# Antibody Recognition of an ABM Domain-Containing Protein

The target is an ABM domain-containing protein from the Terrabacteria group.

Target sequence: MIVLVARYVTRPGMADRVEAAVREMITLSRQEEGCLRYEVNRSVERENEFLLYEVYRDEAALEAHRQSPHFRRIVQETIVPLLEQRERQFYRPVTP

Starting antibody Fv, with heavy (HC) and light (LC) chains each numbered sequentially: VH: QVQLQESGPGLVKPSETLSLTCTVSGFSHSGYFIHWVRQAPGKGLEWLGVIGTFEPGSYNTPFTSRLTISVDTSKNQFSLKLSSVTAADTAVYYCARIRDGAFAHWGQGTLVTVSS VL: EIVLTQSPDFQSVTPKEKVTITCRASQSVSSYLHWYQQKPDQSPKLLIKHASTLESGIPSRFSGSGSGTDFTLTINSLEAEDAATYYCQQSQGVPFTFGQGTKLEIK

Here is the predicted structure of the unmutated complex.
């Protein structure tokens, strides 16, 4: 399993647009067989920041997510131009 | 401070591929975005697209079939490839970075001439 | 795509006078309108962001106003170094677009 934690920083005034786009992205990403978790959180302290928590079965599932039509339309074409910063870090689960 | 520098061949023959590099430095974080903008001689500015260090490129619609923007994060280098060029692609090419919603940082630009 | 139309295309101006340049958008860009200065053989330089916010390091004789579709760049008491081409640019939507430019010359 691959855990991806991402942070978006939008251009000023673009947070509501990013929120609208990610609502559809959440729904569609959760329908992917290899996407085990897809959560998006808007910062309560910083207006233009988002925290994404994503879990994929393996690297092939992550690649399938990045090649999906909804990733292209929503992330690549809609969200990317609204951002100034996007960080990501990968984790592996710690299990009992 | 953020610094951007374009480099490229100067002269490209029609129908060939134009290849440019933007070398970046001075970012305080790794997840930044680089835009490409061009300016034909004596003309205005045209936005070509954007790429993040961790995101695939987003392109201006007329260029989607010919333009590829990519990144090598280990070298802090961004590349632009424009295929099947014509004289209309002669321009100064800039890489640029948005800070606080506007293009605050620009490279010096590199002129590419498309000629036989 | 959002078209930005600047006025005038060219203006010859006496030093120390006030200069006004306008930018009209084909549809509302809210306040996502920015102004750049470009001198010959140089890259654009950001002057004003979000219609009216002066970029750090830009002289206070530059100011911007407007919202929606009609925007103005003002140079109060023009200096010789202000001879350049000026561009407005919108970031309301992709593709990001620029006005055609306004060239200022000093008499």
């Amino acid at each position: 399993m691959i855990v991806l934690v991402a942070r978006y920083v939008t251009r000023p005034g673009m947070a509501d647009r990013v929120e609208a786009a990610v609502r559809e992205m959440i729904t569609l990403s959760r329908q992917e067989e290899g996407c085990l978790r897809y959560e998006v959180n808007r910062s309560v302290e910083r207006e233009n920041e988002f925290l994404l928590y994503e879990v994929y079965r393996d690297e092939a599932a992550l690649e399938a997510h990045r090649q999906s039509p909804h990733f292209r339309r929503i992330v690549q074409e809609t969200i990317v131009p609204l951002l100034e910063q996007r960080e990501r870090q990968f984790y592996r689960p710690v299990t009992p | 401070q953020v610094q951007l520098q374009e480099s490229g061949p100067g002269l490209v023959k029609p129908s060939e591929t134009l290849s440019l590099t933007c070398t970046v430095s001075g970012f305080s974080h790794s997840g930044y975005f680089i835009h490409w903008v061009r300016q034909a001689p004596g003309k205005g500015l045209e936005w070509l697209g954007v790429i993040g260090t961790f995101e695939p490129g987003s392109y201006n619609t007329p260029f989607t079939s010919r333009l590829t923007i990519s990144v090598d994060t280990s070298k802090n280098q961004f590349s632009l490839k424009l295929s099947s060029v014509t004289a209309a692609d002669t321009a100064v090419y800039y890489c640029a970075r948005i800070r606080d919603g506007a293009f605050a940082h620009w490279g010096q630009g590199t002129l590419v001439t498309v000629s036989s | 795509e959002i078209v930005l139309t600047q006025s005038p295309d060219f203006q010859s101006v006496t030093p120390k006078e006030k200069v006004t340049i306008t930018c009209r958008a084909s549809q509302s860009v809210s306040s996502y309108l920015h102004w750049y200065q470009q001198k010959p053989d140089q890259s654009p330089k950001l002057l004003i962001k979000h219609a009216s916010t002066l970029e750090s390091g830009i002289p206070s004789r530059f100011s911007g106003s407007g919202s929606g579709t009609d925007f103005t760049l003002t140079i109060n008491s023009l200096e010789a170094e202000d001879a350049a081409t000026y561009y407005c640019q919108q970031s309301q939507g992709v593709p990001f677009t620029f006005g055609q430019g306004t060239k200022l010359e000093i008499k």

All structures and binding effects described here are computed predictions, not laboratory measurements.

## 1. HC G31S/E55G

With HC G31S/E55G, predicted binding is much weaker than for the starting design, which remains the parent. In that design, HC Gly31 in CDR-H1 makes a backbone-to-backbone hydrogen bond with target Arg86, a strand residue. HC Glu55 in CDR-H2 forms a salt bridge with the same arginine and rests against target Val80. The candidate cannot be placed reliably on the target. Both mutations may disturb recognition of this arginine, but their effects cannot be separated here.

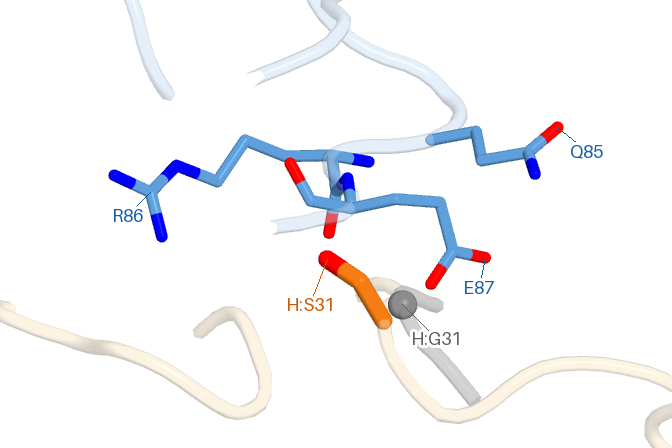
HC G31S is laid onto the parent's pose, with the old side chain in gray, the new in orange, and target Gln85, Arg86 and Glu87 in blue. Only one of the repeated predictions is pictured each time, with dashes for its possible hydrogen bonds; the text goes by what most predictions agree on, which may be fewer bonds.

## 2. LC Q92W

LC Q92W makes predicted binding stronger and is carried forward. In CDR-L3, LC Gln92 hydrogen-bonds to the target's helical Arg17 through both backbone and side chain. Tryptophan keeps the backbone bond and lies against the arginine. An aromatic ring is a good partner for a guanidinium group, which may explain the gain, even though HC Glu55 loses touch with target Val80.

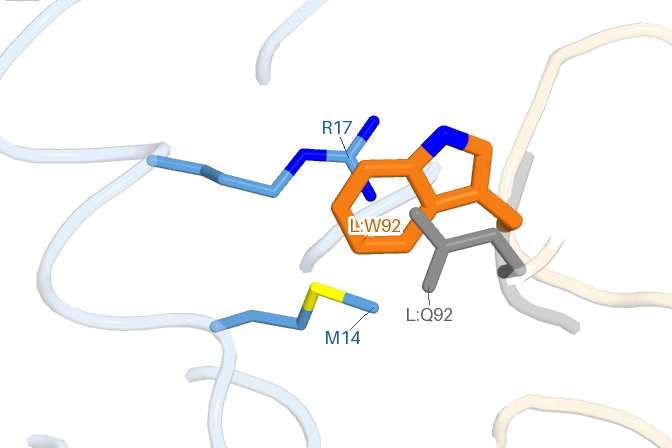
LC Q92W is shown with target Met14 and Arg17.

## 3. HC E55Q

Predicted binding becomes far weaker with HC E55Q, so the parent stays. Its HC Glu55 lies along target Arg86 and forms salt bridges with target Arg86 and Arg88. Glutamine has nearly the same shape but no charge, and the candidate has no dependable pose. This suggests that the arginine pair needs a carboxylate here, for which an amide is a poor substitute.

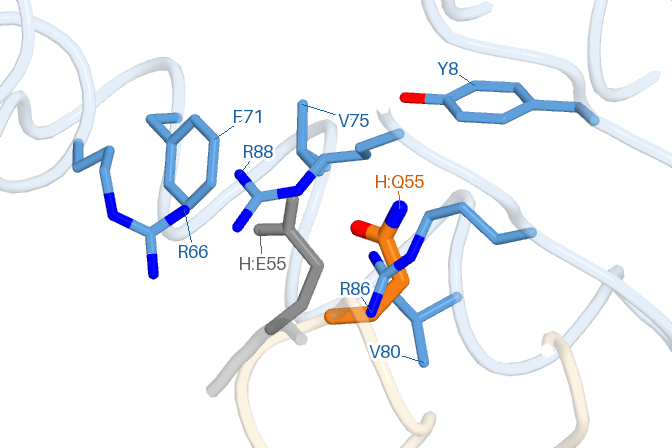
HC E55Q is laid onto the parent's pose among target residues including Phe71, Val80, Arg86 and Arg88.

## 4. HC G31N/E55L

The HC G31N/E55L candidate has much weaker predicted binding and is set aside. Both original residues engage target Arg86, and the new complex is too uncertain to show what their replacements do. Leucine could offer packing but no salt bridge, while asparagine may hinder the close backbone approach that glycine allows. The lost charge could suffice, given candidate 3, although asparagine may also contribute.

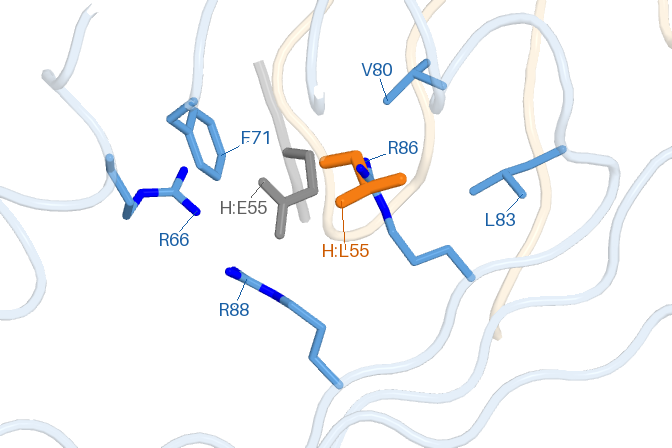
HC E55L is overlaid on the parent's pose near target Phe71, Val80, Arg86 and Arg88.

## 5. HC F54D

HC F54D gives stronger predicted binding, and this candidate becomes the parent. HC Phe54 in CDR-H2 only grazes target Arg88, whereas aspartate forms salt bridges with target Arg86 and Arg88. Exchanging an underused ring for a complementary charge apparently outweighs the loss of a hydrogen bond from the HC Gly57 backbone to target Gln76.

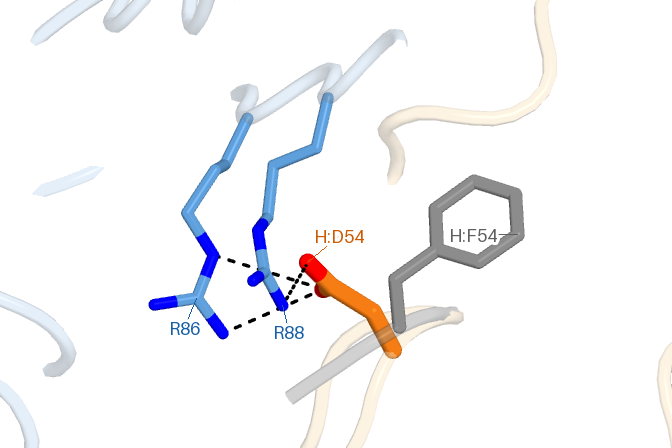
HC F54D is shown beside target Arg86 and Arg88.

## 6. HC G101H

After HC G101H, predicted binding is far weaker, and the mutation is dropped. HC Gly101 in CDR-H3 uses its backbone to hydrogen-bond with Glu84 on the target's strand. With histidine, no credible pose emerges. The loop may need glycine's small size or its unusual backbone freedom to reach the glutamate.

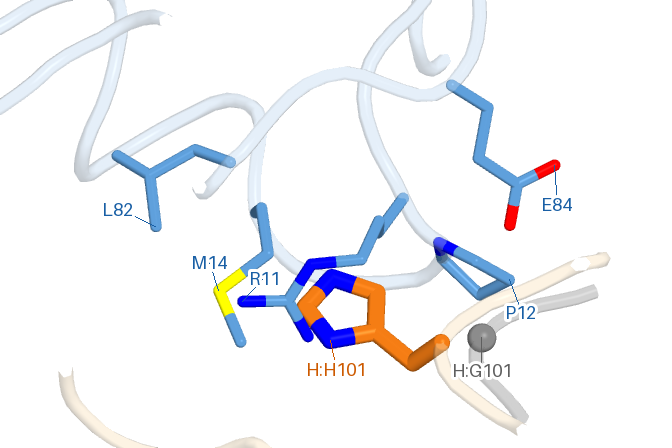
HC G101H is laid onto the parent's pose near target Arg11, Pro12, Met14, Leu82 and Glu84.

## 7. HC P56D/G57T

Predicted binding is stronger with HC P56D/G57T, and both mutations pass into the new parent. Beforehand, HC Pro56 rests on target Gln76, which HC Gly57 scarcely reaches. HC Asp56 now packs against target Phe71, Gln76 and Arg86, hydrogen-bonds to that glutamine, and forms salt bridges with target Arg86 and Arg88. HC Thr57 hydrogen-bonds to the target's helical Arg72 through backbone and side chain.

Nearby, HC Val50 gains contact with target Val80, while HC Ser58 loses its bond to the target Gln76 backbone. Closer engagement of both helix and strand plausibly explains the gain, but neither mutation can be credited alone.

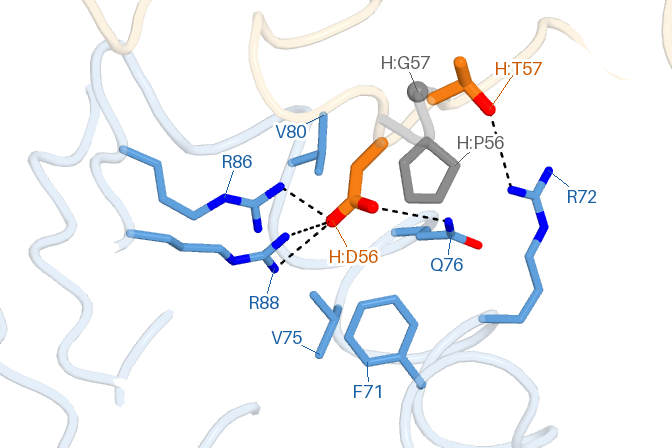
HC P56D/G57T is shown with target residues including Phe71, Arg72, Gln76, Arg86 and Arg88.

## 8. HC G101W

HC G101W leaves predicted binding much weaker and is not kept. The parent's HC Gly101 backbone still bonds to target Glu84, while the tryptophan candidate cannot be positioned with confidence. Like the histidine result, this is consistent with too little room or a backbone shape that requires glycine. Small replacements remain untested.

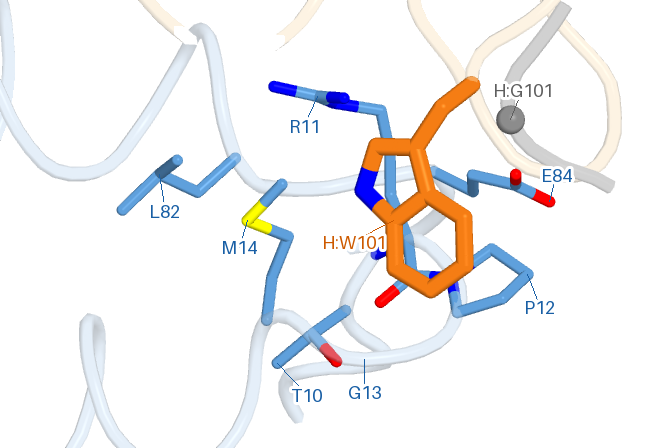
HC G101W is overlaid on the parent's pose near target Arg11, Pro12, Leu82 and Glu84.

## 9. LC H50Y/F96Y

Together, LC H50Y/F96Y make predicted binding weaker, so the parent stands. In CDR-L2, LC Tyr50 rests on target Pro12 as histidine does. In CDR-L3, LC Tyr96 preserves phenylalanine's packing against target Arg11 and adds hydrogen bonds to that residue and the target Pro81 backbone. HC Val50 loses contact with target Val80. These contacts do not readily explain the decline or show which mutation causes it.

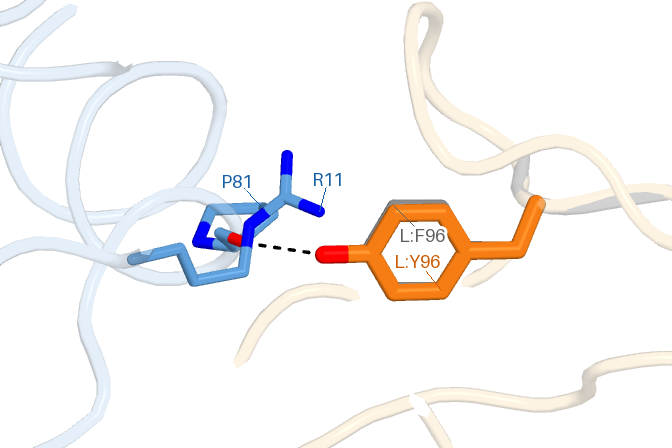
LC F96Y is shown with target Arg11 and Pro81.

## 10. HC T57R/LC W92E

Predicted binding is about the same with HC T57R/LC W92E, and neither mutation is retained. HC Arg57 gives up threonine's hydrogen bonds to target Arg72 for a backbone bond to target Gln76. LC Glu92 replaces tryptophan's packing on target Met14 and Arg17 with a salt bridge to that arginine, keeping the backbone bond. HC Asp56 also gains a salt bridge with target Arg66. Gains and losses may roughly balance.

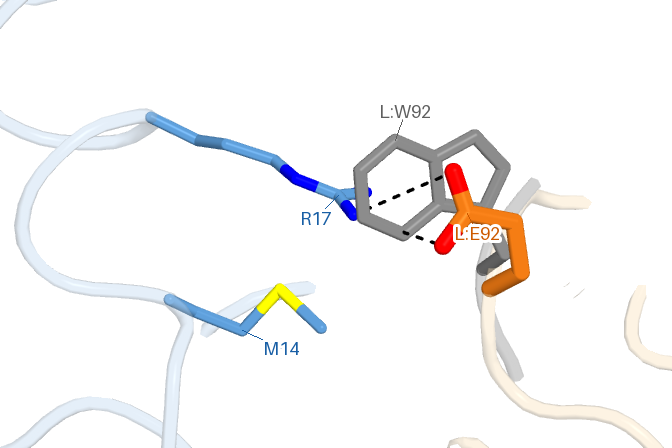
LC W92E is shown beside target Met14 and Arg17.

## 11. HC T57Y

HC T57Y leaves predicted binding essentially unchanged, and the parent keeps threonine. Tyrosine preserves the backbone hydrogen bond to target Arg72 and substitutes packing for the side-chain bond, while HC Val50 loses contact with target Val80. Taken with candidate 10, this suggests that HC position 57 accepts quite different side chains.

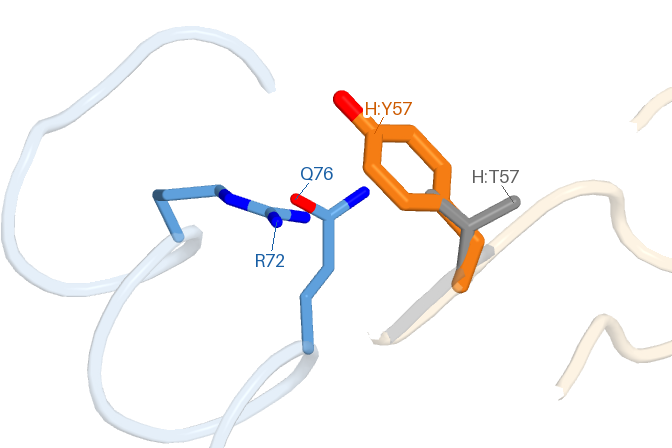
HC T57Y is shown with target Arg72 and Gln76.

## 12. LC W92E

On its own, LC W92E makes no appreciable difference to predicted binding, so tryptophan stays. Packing against target Met14 and Arg17 again gives way to a salt bridge with the arginine, and the backbone bond persists. Target Arg17 seems about equally well served by an aromatic face or a negative charge, neither of which the original glutamine offers.

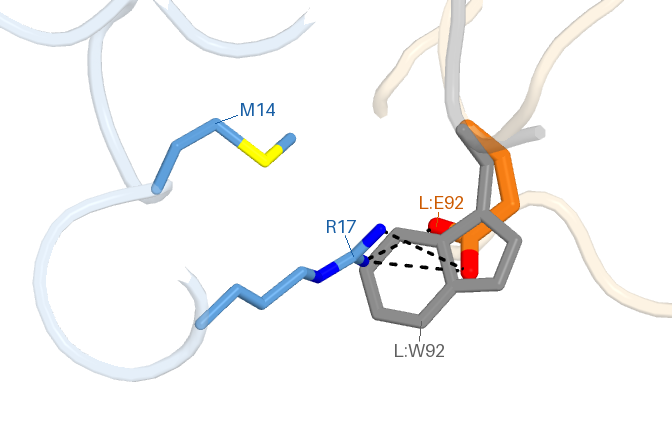
The single mutation LC W92E is shown near target Met14 and Arg17.

## 13. HC F33M/D56N

Much weaker predicted binding follows HC F33M/D56N, and the candidate is discarded. HC Phe33 in CDR-H1 covers target Val80 and the stretch from Leu83 to Arg86. Methionine keeps these contacts except the one with the arginine. HC Asn56 still touches target Phe71 and Arg86, but lacks aspartate's salt bridges and its contacts with target Gln76.

Around them, HC Asp54 gains packing on target Arg86, and HC Ser58 bonds to the target Gln76 backbone and replaces HC Val50 against target Val80. This evidently does not compensate. The lost charge, the lost ring or both could be responsible.

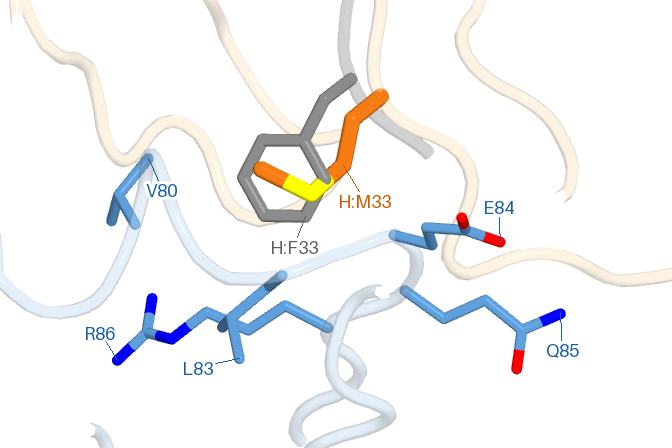
HC F33M is shown against target Val80, Leu83, Glu84, Gln85 and Arg86.

## 14. HC I98Y/R99K

With HC I98Y/R99K, predicted binding is weaker, and the parent is retained. HC Ile98 in CDR-H3 fits against target Arg11 and Glu84, but tyrosine keeps only the arginine contact. HC residue 99 merely brushes target Glu84 as either arginine or lysine. LC Phe96 gains contact with target Pro81, and HC Val50 parts from target Val80. A poorer fit of the bulky tyrosine is plausible, though its effect is not isolated.

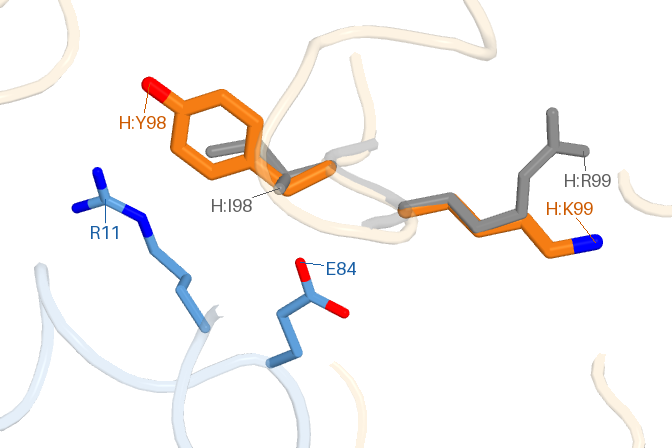
HC I98Y/R99K is shown with target Arg11 and Glu84.

## 15. HC G31S

HC G31S alone yields weaker predicted binding and is rejected. Glycine's hydrogen bond to the target Arg86 backbone disappears, and serine only skims target Gln85, Arg86 and Glu87. HC Val50 also loses contact with target Val80. Even a small side chain appears to disrupt the backbone pairing, so this position may have contributed to the larger declines of candidates 1 and 4.

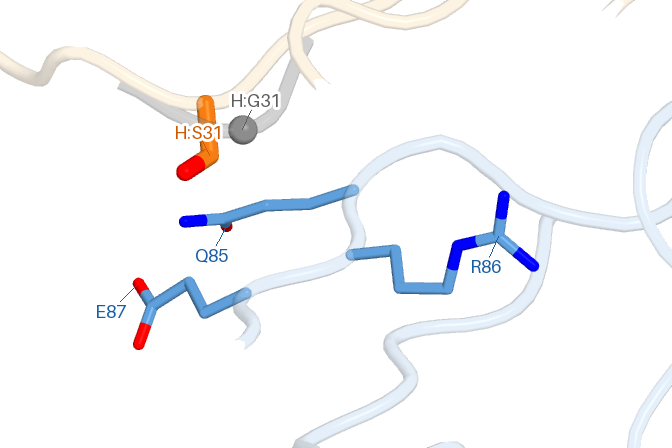
HC G31S is shown beside target Gln85, Arg86 and Glu87.

## 16. HC S30T

Predicted binding holds roughly steady with HC S30T, and the parent is unchanged. Serine and threonine both make only glancing contact with target Glu87. The extra methyl group probably has little to gain or disturb at this edge of CDR-H1.

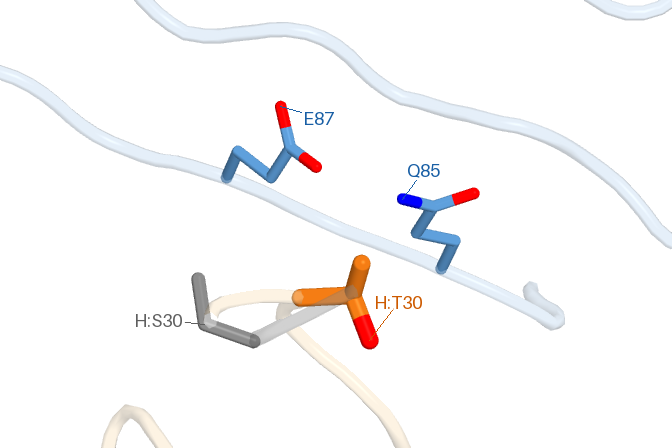
HC S30T is shown near target Gln85 and Glu87.

## What the target wants from a binder

The best design carries HC F54D/P56D/G57T and LC Q92W, and its predicted binding is much stronger than that of the starting design.

Final sequence: VH: QVQLQESGPGLVKPSETLSLTCTVSGFSHSGYFIHWVRQAPGKGLEWLGVIGTDEDTSYNTPFTSRLTISVDTSKNQFSLKLSSVTAADTAVYYCARIRDGAFAHWGQGTLVTVSS VL: EIVLTQSPDFQSVTPKEKVTITCRASQSVSSYLHWYQQKPDQSPKLLIKHASTLESGIPSRFSGSGSGTDFTLTINSLEAEDAATYYCQQSWGVPFTFGQGTKLEIK

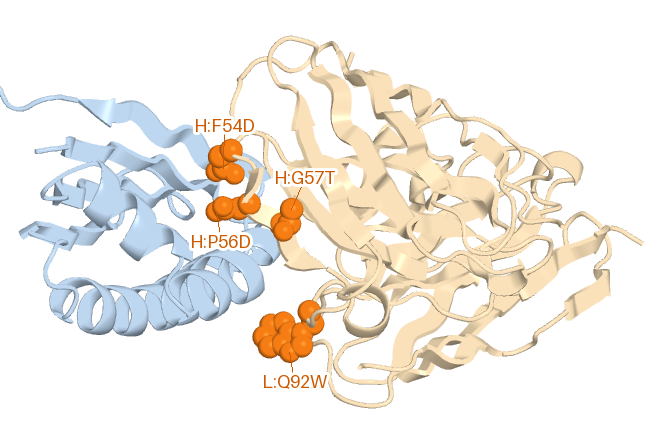
The whole final complex shows the target in pale blue and the binder in pale orange, with side chains that differ from the start as orange spheres.

Above all, the predictions favor an acidic CDR-H2 facing target Arg86 and Arg88. HC Asp54 and Asp56 supply the salt bridges in the final model. HC Glu55 supplies them in earlier parents, and every candidate replacing it has far weaker predicted binding. Along the same target strand, the predictions favor glycine at HC positions 31 and 101, whose backbones bond to target Arg86 and Glu84, respectively. Opposite target Arg17, LC position 92 can be tryptophan or glutamate.

HC Phe33 and Ile98, with LC His50 and Phe96, provide packing that seems worth preserving, although each is changed only alongside another mutation. There is more freedom at HC position 57, and HC position 30 accepts serine or threonine. The predictions argue against neutralizing the acidic loop, adding side chains at HC Gly31 or Gly101, and assuming that extra hydrogen bonds will improve a design.